# Mutations in a minibinder against a FadR family regulator

An isoleucine on a helix of the target, a FadR family transcriptional regulator from Pseudomonadota, marks the centre of the binding site, with a tyrosine one turn away and charged residues around it. The 70-residue starting binder meets this patch with its first and third helices.

Target sequence: MSVSSQITSDQSRNGTGSRNGHLPDEIAQDLSAKIASGALSVGDRLPSERDLCTQYAVSRAVVREALSQLKSDGLVAARAGSGVYVTQRDSTNAFRFQNFSVSDLSRLEEAMELLVTIEVAATRIAAKRRTPEDLKRIKRALIGMEYAIASDRLGDEEDYQFHQAIVEATHNQHFISLCQHLEASARNIIRQARSNTRTNHAELLDAVQDEHKAIFKALEDGDEEAAAEAAARHLRNASQRIRIYLASSF

Starting binder: NEEKKRRLRRILAAAFELLSLPEGEVERREELKRFIRREMERALEDEEDPDEREHLEDFVEWVTKFVIEQ

Folding the sequences together gives this model.
């Protein structure tokens, strides 16, 4: 299907949404849709890399990249010597932030708006519902970030743990599931923005940790409005740091 | 400066371990609290720059309240 399919797509000139150079995203999306619809069920074996190359008329490199995306989304896993299998029907990362693609900037802004709104609300609720054990977990994550920074590490895993621990303090499984999904989807862009801040905007590093400490103080106090305000300030500043990173990448 | 960074890392590693231990680990928890206090005291004794000392005093107060005085 390789030459014929590409020629047909070119001749149609219908703007199928295709862009130069990124067939892997289209393949991953097609396979994801088949998993979501049940055309590929949990436990099913995917076609081999060779079969996928034939089926989509692409190189092995393109197929491997598409499969890598599905693995990252938690939809499939490789079993040594047996192939790639569907592991779950619903992606924990179904909503993804595009890595550094200009074509996805509007979707990124929409996603960040949702993330900020939901996590501010979750932080307000956490201030009301937190237990001593919740505060201990949040406190440990905050110290973990300080230790990572002091050890010349990025601290992105510890940042993720901090936000997850806050959301767990809502004791609302729907908030927990939604926020975990949003944070997991944002994790790569947050890591890259943290790296940019450390490398190119070091003057902001203390401000980031002060923001985290302010959130914890409000949670410790059980002050719902202070917690919401501290979270909103932090997440707006984090969004701005992402924008600064993206601007420097172009 | 490397010695100061190394001490800071030791303090924070011990603080992280302390916050990871169950309450029933009384002996280890108290050992870590003593270690953290001792290292912070030595840091203050060794710091002669007034501006750096002020920042260190803020750090010491924060760790004491945030980690030790649970």
């Amino acid at each position: 299907m390789s030459v014929s399919s590409q020629i047909t797509s070119d001749q149609s000139r219908n703007g199928t949404g295709s862009r130069n150079g990124h067939l892997p995203d289209e393949i991953a999306q097609d396979l994801s849709a088949k998993i979501a619809s049940g055309a590929l069920s949990v436990g099913d074996r995917l076609p081999s890399e060779r079969d996928l190359c034939t089926q989509y008329a692409v190189s092995r490199a393109v197929v491997r990249e598409a499969l890598s995306q599905l693995k990252s989304d938690g939809l499939v896993a490789a079993r040594a010597g047996s192939g790639v299998y569907v592991t779950q029907r619903d992606s924990t990362n179904a909503f993804r932030f595009q890595n550094f693609s200009v074509s996805d900037l509007s979707r990124l802004e929409e996603a960040m708006e949702l993330l900020v709104t939901i996590e501010v609300a979750a932080t307000r609720i956490a201030a009301k519902r937190r237990t001593p054990e919740d505060l201990k977990r949040i406190k440990r994550a905050l110290i973990g970030m300080e230790y990572a920074i002091a050890s010349d590490r990025l601290g992105d895993e510890e940042d993720y743990q901090f936000h997850q621990a806050i959301v767990e303090a809502t004791h609302n499984q729907h908030f927990i599931s939604l926020c975990q999904h949003l944070e997991a989807s944002a994790r790569n862009i947050i890591r890259q923005a943290r790296s940019n801040t450390r490398t190119n905007h070091a003057e902001l590093l203390d401000a980031v940790q002060d923001e985290h400490k302010a959130i914890f103080k409000a949670l410790e106090d059980g002050d719902e409005e202070a917690a919401a305000e501290a979270a909103a300030r932090h997440l707006r500043n984090a969004s701005q740091r992402i924008r600064i990173y993206l601007a420097s990448s172009f | 400066n490397e010695e100061k960074k190394r001490r800071l890392r030791r303090i924070l590693a011990a603080a992280f371990e302390l916050l990871s231990l169950p309450e029933g680990e009384v002996e280890r928890r108290e050992e870590l609290k003593r270690f953290i206090r001792r290292e912070m005291e030595r840091a203050l004794e060794d710091e002669e720059d007034p501006d750096e000392r002020e920042h260190l005093e803020d750090f010491v107060e924060w760790v004491t309240k945030f980690v030790i005085e649970q």

All structures are computed, as is each verdict on whether a mutation strengthens, weakens or preserves binding; nothing is measured. Each design is made from the current lead, initially the starting binder, and compared with it.

## L12D

After L12D, the predicted affinity is far lower. In helix 1 of the binder, L12 rests against the target's E146 and Y147, whereas the aspartate variant has no reliable pose. Replacing a hydrophobic contact with a short acid beside E146 is the likely cause.

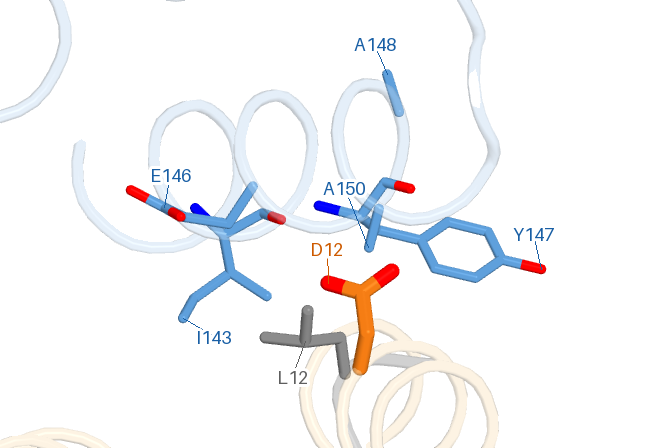
L12D overlaid on the earlier pose, with the old side chain gray, the new one orange, and target residues including E146 and Y147 blue. The close-ups each come from a single predicted structure, whose polar contacts are dashed; a bond that most other predictions lack is treated as absent in the text.

## A15V

A15V is predicted to make the binder far less potent at binding. The small A15 of helix 1 just grazes the target's I143, and with valine the binder cannot be placed with confidence. There may be too little room for a branched side chain, which also suits a helix less well.

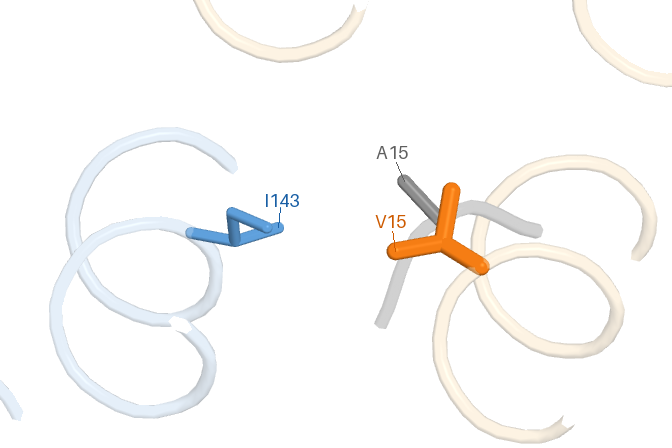
A15V beside target residue I143.

## E61R

Variant E61R is modelled as roughly equivalent to the current lead and is not kept. Neither side chain at this helix 3 position makes lasting contact with the target, which probably explains why reversing the charge is tolerated. The binder's W62 loses contact with the target's E146 at no evident cost.

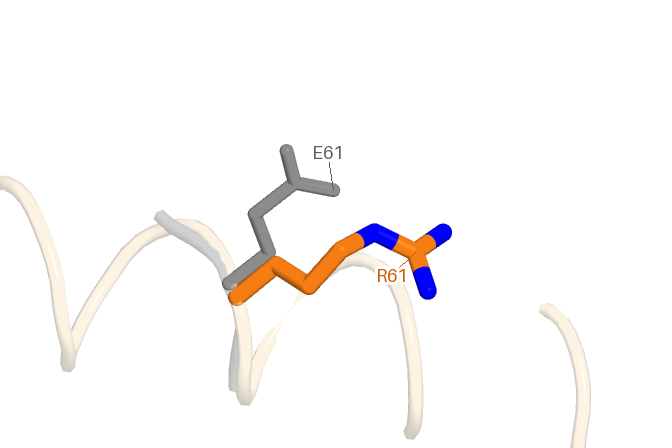
E61R, with no target residue near enough to draw.

## W62Y

The W62Y form is expected to grip the target far less tightly. From helix 3, W62 spans the target's L142, I143, E146 and K213, while tyrosine yields no dependable pose. Its smaller ring presumably cannot cover the same surface, so aromatic character alone seems insufficient.

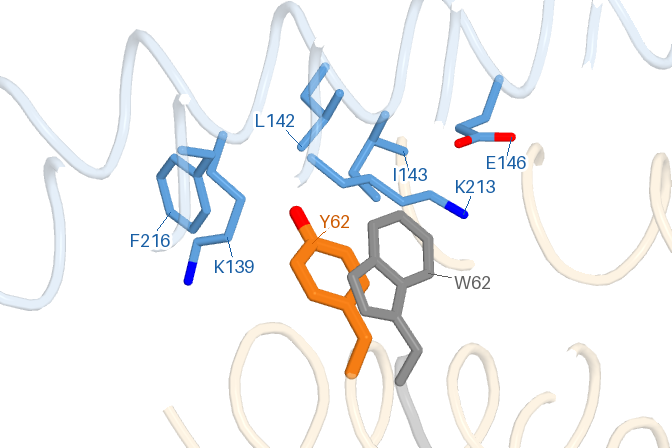
W62Y among target residues including L142, I143, E146 and K213.

## L12Q

After L12Q, the computed affinity is about the same, but the binder docks differently. Where L12 lies against the target's E146 and Y147, Q12 hydrogen-bonds to the target's H201 and S248 and leans on I244 and Y245. The tie therefore does not show that glutamine suits the original site. The starting binder remains the current lead.

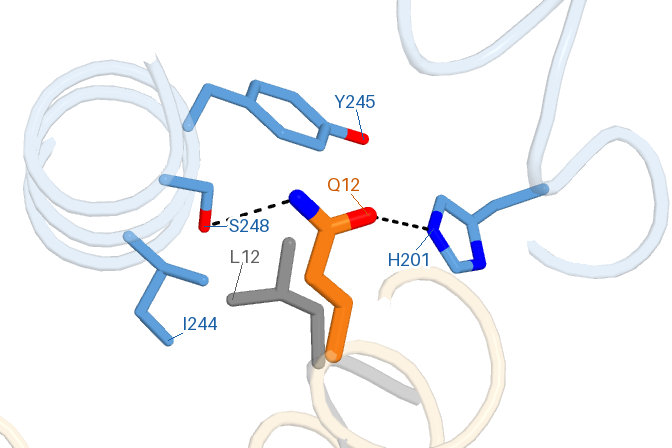
L12Q with the old binder overlaid on the new pose, near target residues H201, I244, Y245 and S248.

## F66Y

F66Y is predicted to render the binder more potent at binding. In helix 3, F66 contacts the target's K139, L142, I143 and F216. Tyrosine keeps the backbone hydrogen bond to K139 and the contact with F216, and also reaches E220, suggesting that a ring with a polar tip suits this border of the patch.

Elsewhere, the binder's L12 and A15 settle against the target's I143, and W62 exchanges the target's E146 for F216, so the benefit may be spread across the interface. This design becomes the current lead.

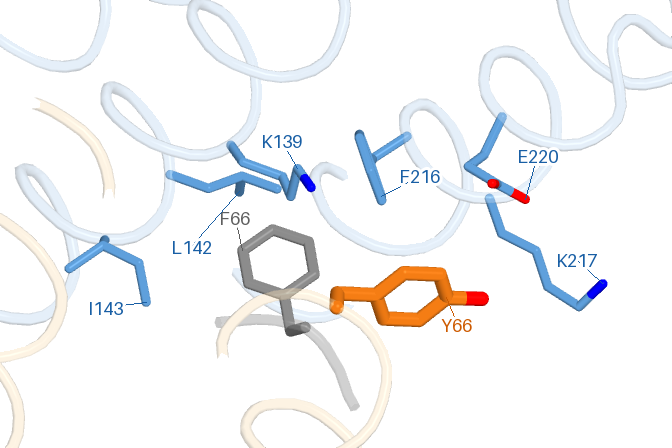
F66Y with target residues including K139, F216 and E220.

## K65E

Variant K65E behaves as a weaker binder in the predictions and is dropped. Neither lysine nor glutamate at this helix 3 position steadily touches the target, so the contacts do not explain the loss.

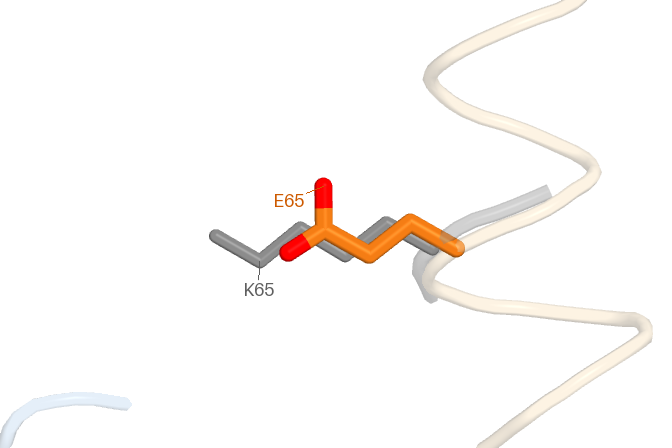
K65E, with no target residue within drawing distance.

## L19Q

The L19Q form is modelled as holding the target far less tightly. L19 of helix 1 lies across the target's K139, R140 and I143, and its backbone hydrogen-bonds to R140. Glutamine retains only K139 and I143, and the binder's L12 and A15 lose their packing against I143. A polar amide probably matches this run of hydrocarbon side-chain surface poorly, and a new hydrogen bond from the binder's Y66 to the target's E220 does not compensate.

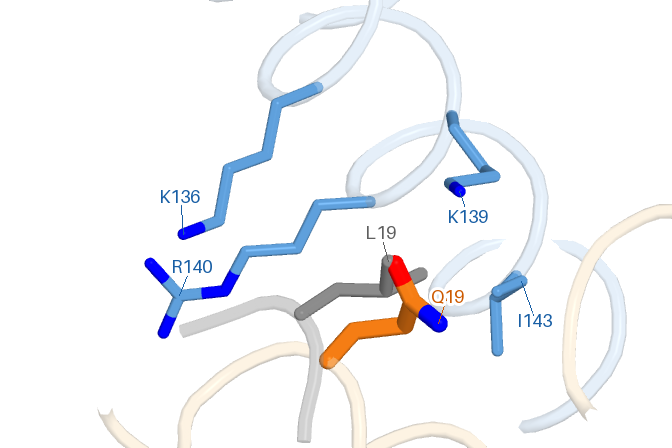
L19Q facing target residues K136, K139, R140 and I143.

## Q70V

After Q70V, the expected affinity is essentially unchanged, and glutamine stays. In the current lead, this terminal residue only brushes the target's K139 and E220, and valine brushes K139 alone. Such marginal contact appears to leave little to gain or lose.

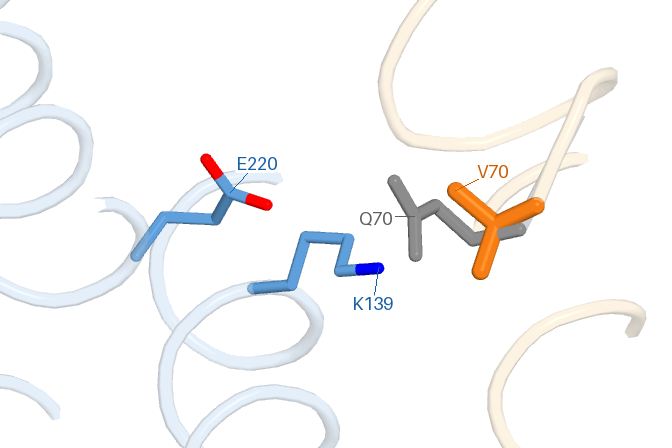
Q70V near target residues K139 and E220.

## L12R

L12R is computed to leave the binder far less potent at binding. L12 now nestles against the target's I143, E146 and Y147, and arginine gives no trustworthy pose. Although it could in principle pair with E146, it fares as poorly as aspartate, suggesting that this spot needs nonpolar packing and resists either charge.

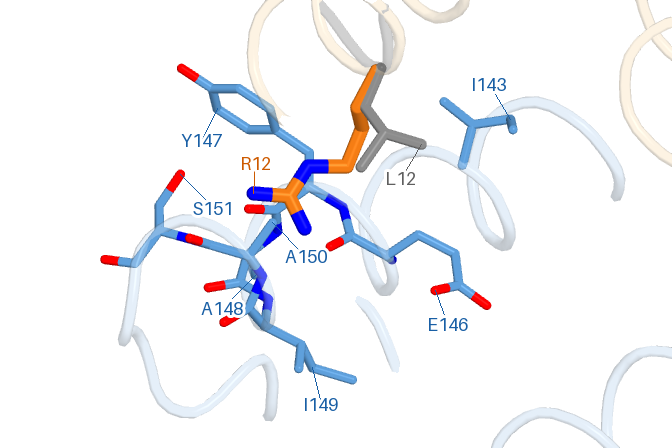
L12R overlaid on the earlier pose, with target residues including I143, E146 and Y147.

## K5R

Variant K5R is predicted to bind about as well as the current lead and is not adopted. Early in helix 1, K5 forms a salt bridge with D152 in a target loop. Arginine preserves it, touches the target's A150 and hydrogen-bonds to that residue's backbone. Either positive side chain seems adequate, with no evident benefit from the extra contacts.

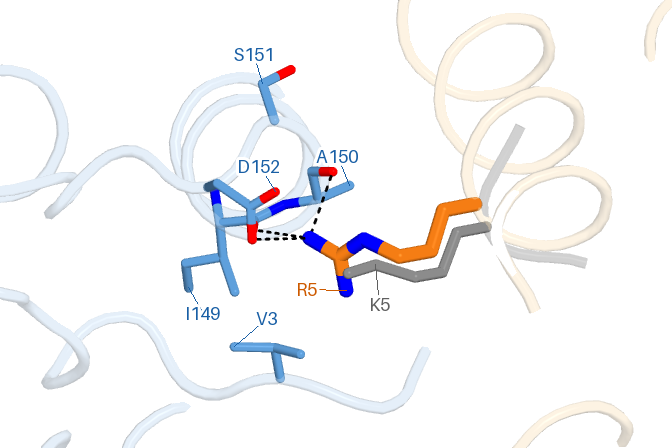
K5R alongside target residues including A150 and D152.

## W62M

The W62M form has a far looser predicted grip on the target. In the current lead, W62 covers the target's L142, I143, K213 and F216, but no convincing pose emerges with methionine. Together with the tyrosine result, this points to a need for the broad, rigid ring system of tryptophan.

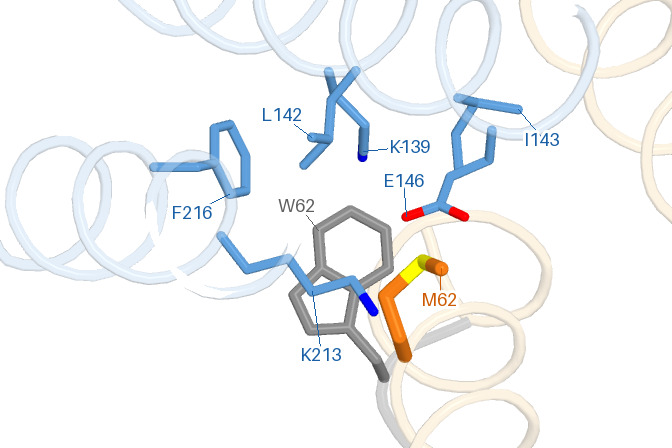
W62M amid target residues including L142, I143, K213 and F216.

## F59R

After F59R, the predicted affinity is higher. F59 in helix 3 has no stable contact with the target, whereas arginine forms a salt bridge with the target's E146. The long, positive side chain apparently puts an idle position to use at the edge of the patch. F59R joins F66Y in the current lead.

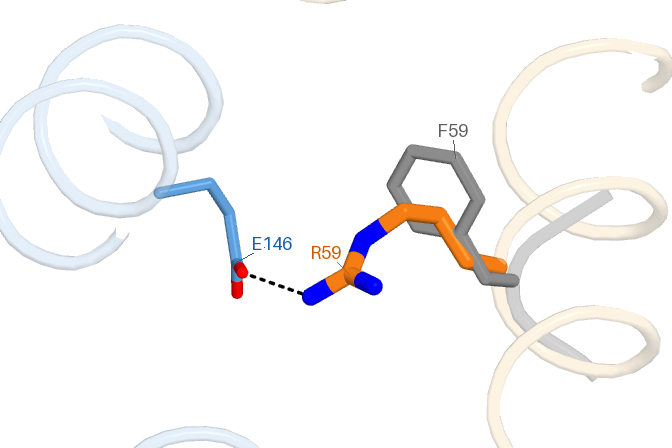
F59R next to target residue E146.

## H55R

H55R is expected to make the binder more potent at binding. H55, a turn earlier in helix 3, scarcely reaches the target's D206, while arginine forms a salt bridge with it, probably through greater length and a more dependable charge.

The gain comes despite some losses: the binder's L19 gives up its backbone hydrogen bond to the target's R140, W62 its contact with I143, and Y66 its packing against K139. H55R is carried forward.

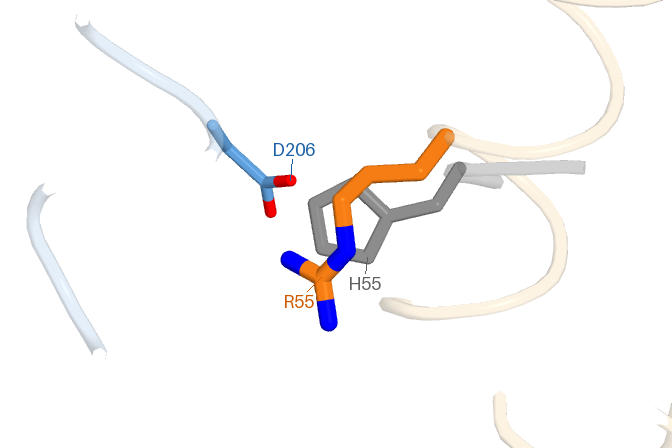
H55R next to target residue D206.

## D58F

Variant D58F is modelled as a severely compromised binder and is discarded. D58 in helix 3 makes no persistent target contact, and phenylalanine merely skims the target's D210 and K213. The binder's R59 now sits close to the target's like-charged K213. Repulsion there, with an exposed hydrophobic ring replacing a nearby acid, may contribute to the loss.

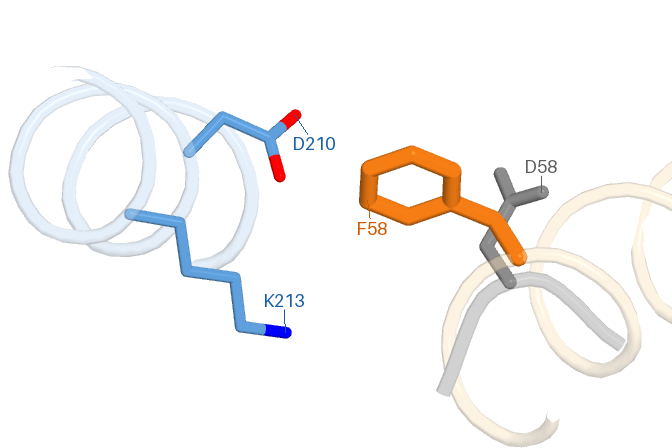
D58F near target residues D210 and K213.

## F66Y+F59R+H55R

The best design overall carries F66Y+F59R+H55R. It is predicted to bind far better than the starting binder, and its interface is modelled with confidence.

Final binder: NEEKKRRLRRILAAAFELLSLPEGEVERREELKRFIRREMERALEDEEDPDERERLEDRVEWVTKYVIEQ

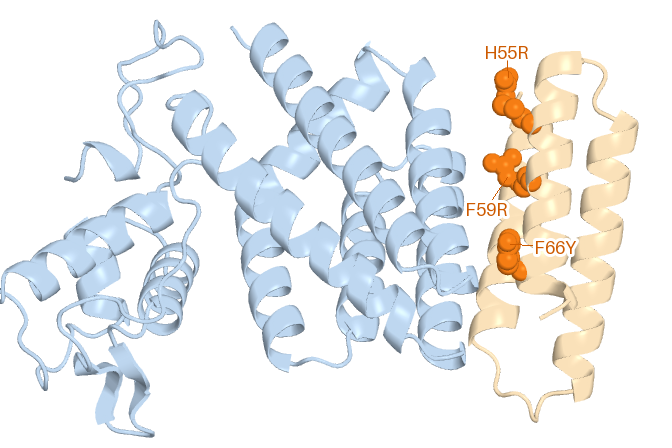
The final complex, with the target pale blue, the binder pale orange and the F66Y+F59R+H55R side chains as orange spheres.

The predictions favor a hydrophobic core bordered by complementary charges. On binder helix 1, they favor leucine at 12 and 19 and a small alanine at 15, which together with the unvaried F16 cover the target helix from K136 to Y147. On helix 3, they favor tryptophan at 62 against the target's L142, K213 and F216, and tyrosine at 66 against F216 and E220. At the rim, binder arginines at 55 and 59 pair with the target's D206 and E146, while lysine or arginine at 5 pairs with D152.

They argue against charge at binder position 12, where even neutral glutamine changes the pose, and against added bulk at 15, a polar side chain at 19 or a smaller one at 62. The binder's D58 and K65 are also best retained on this evidence, although neither steadily touches the target.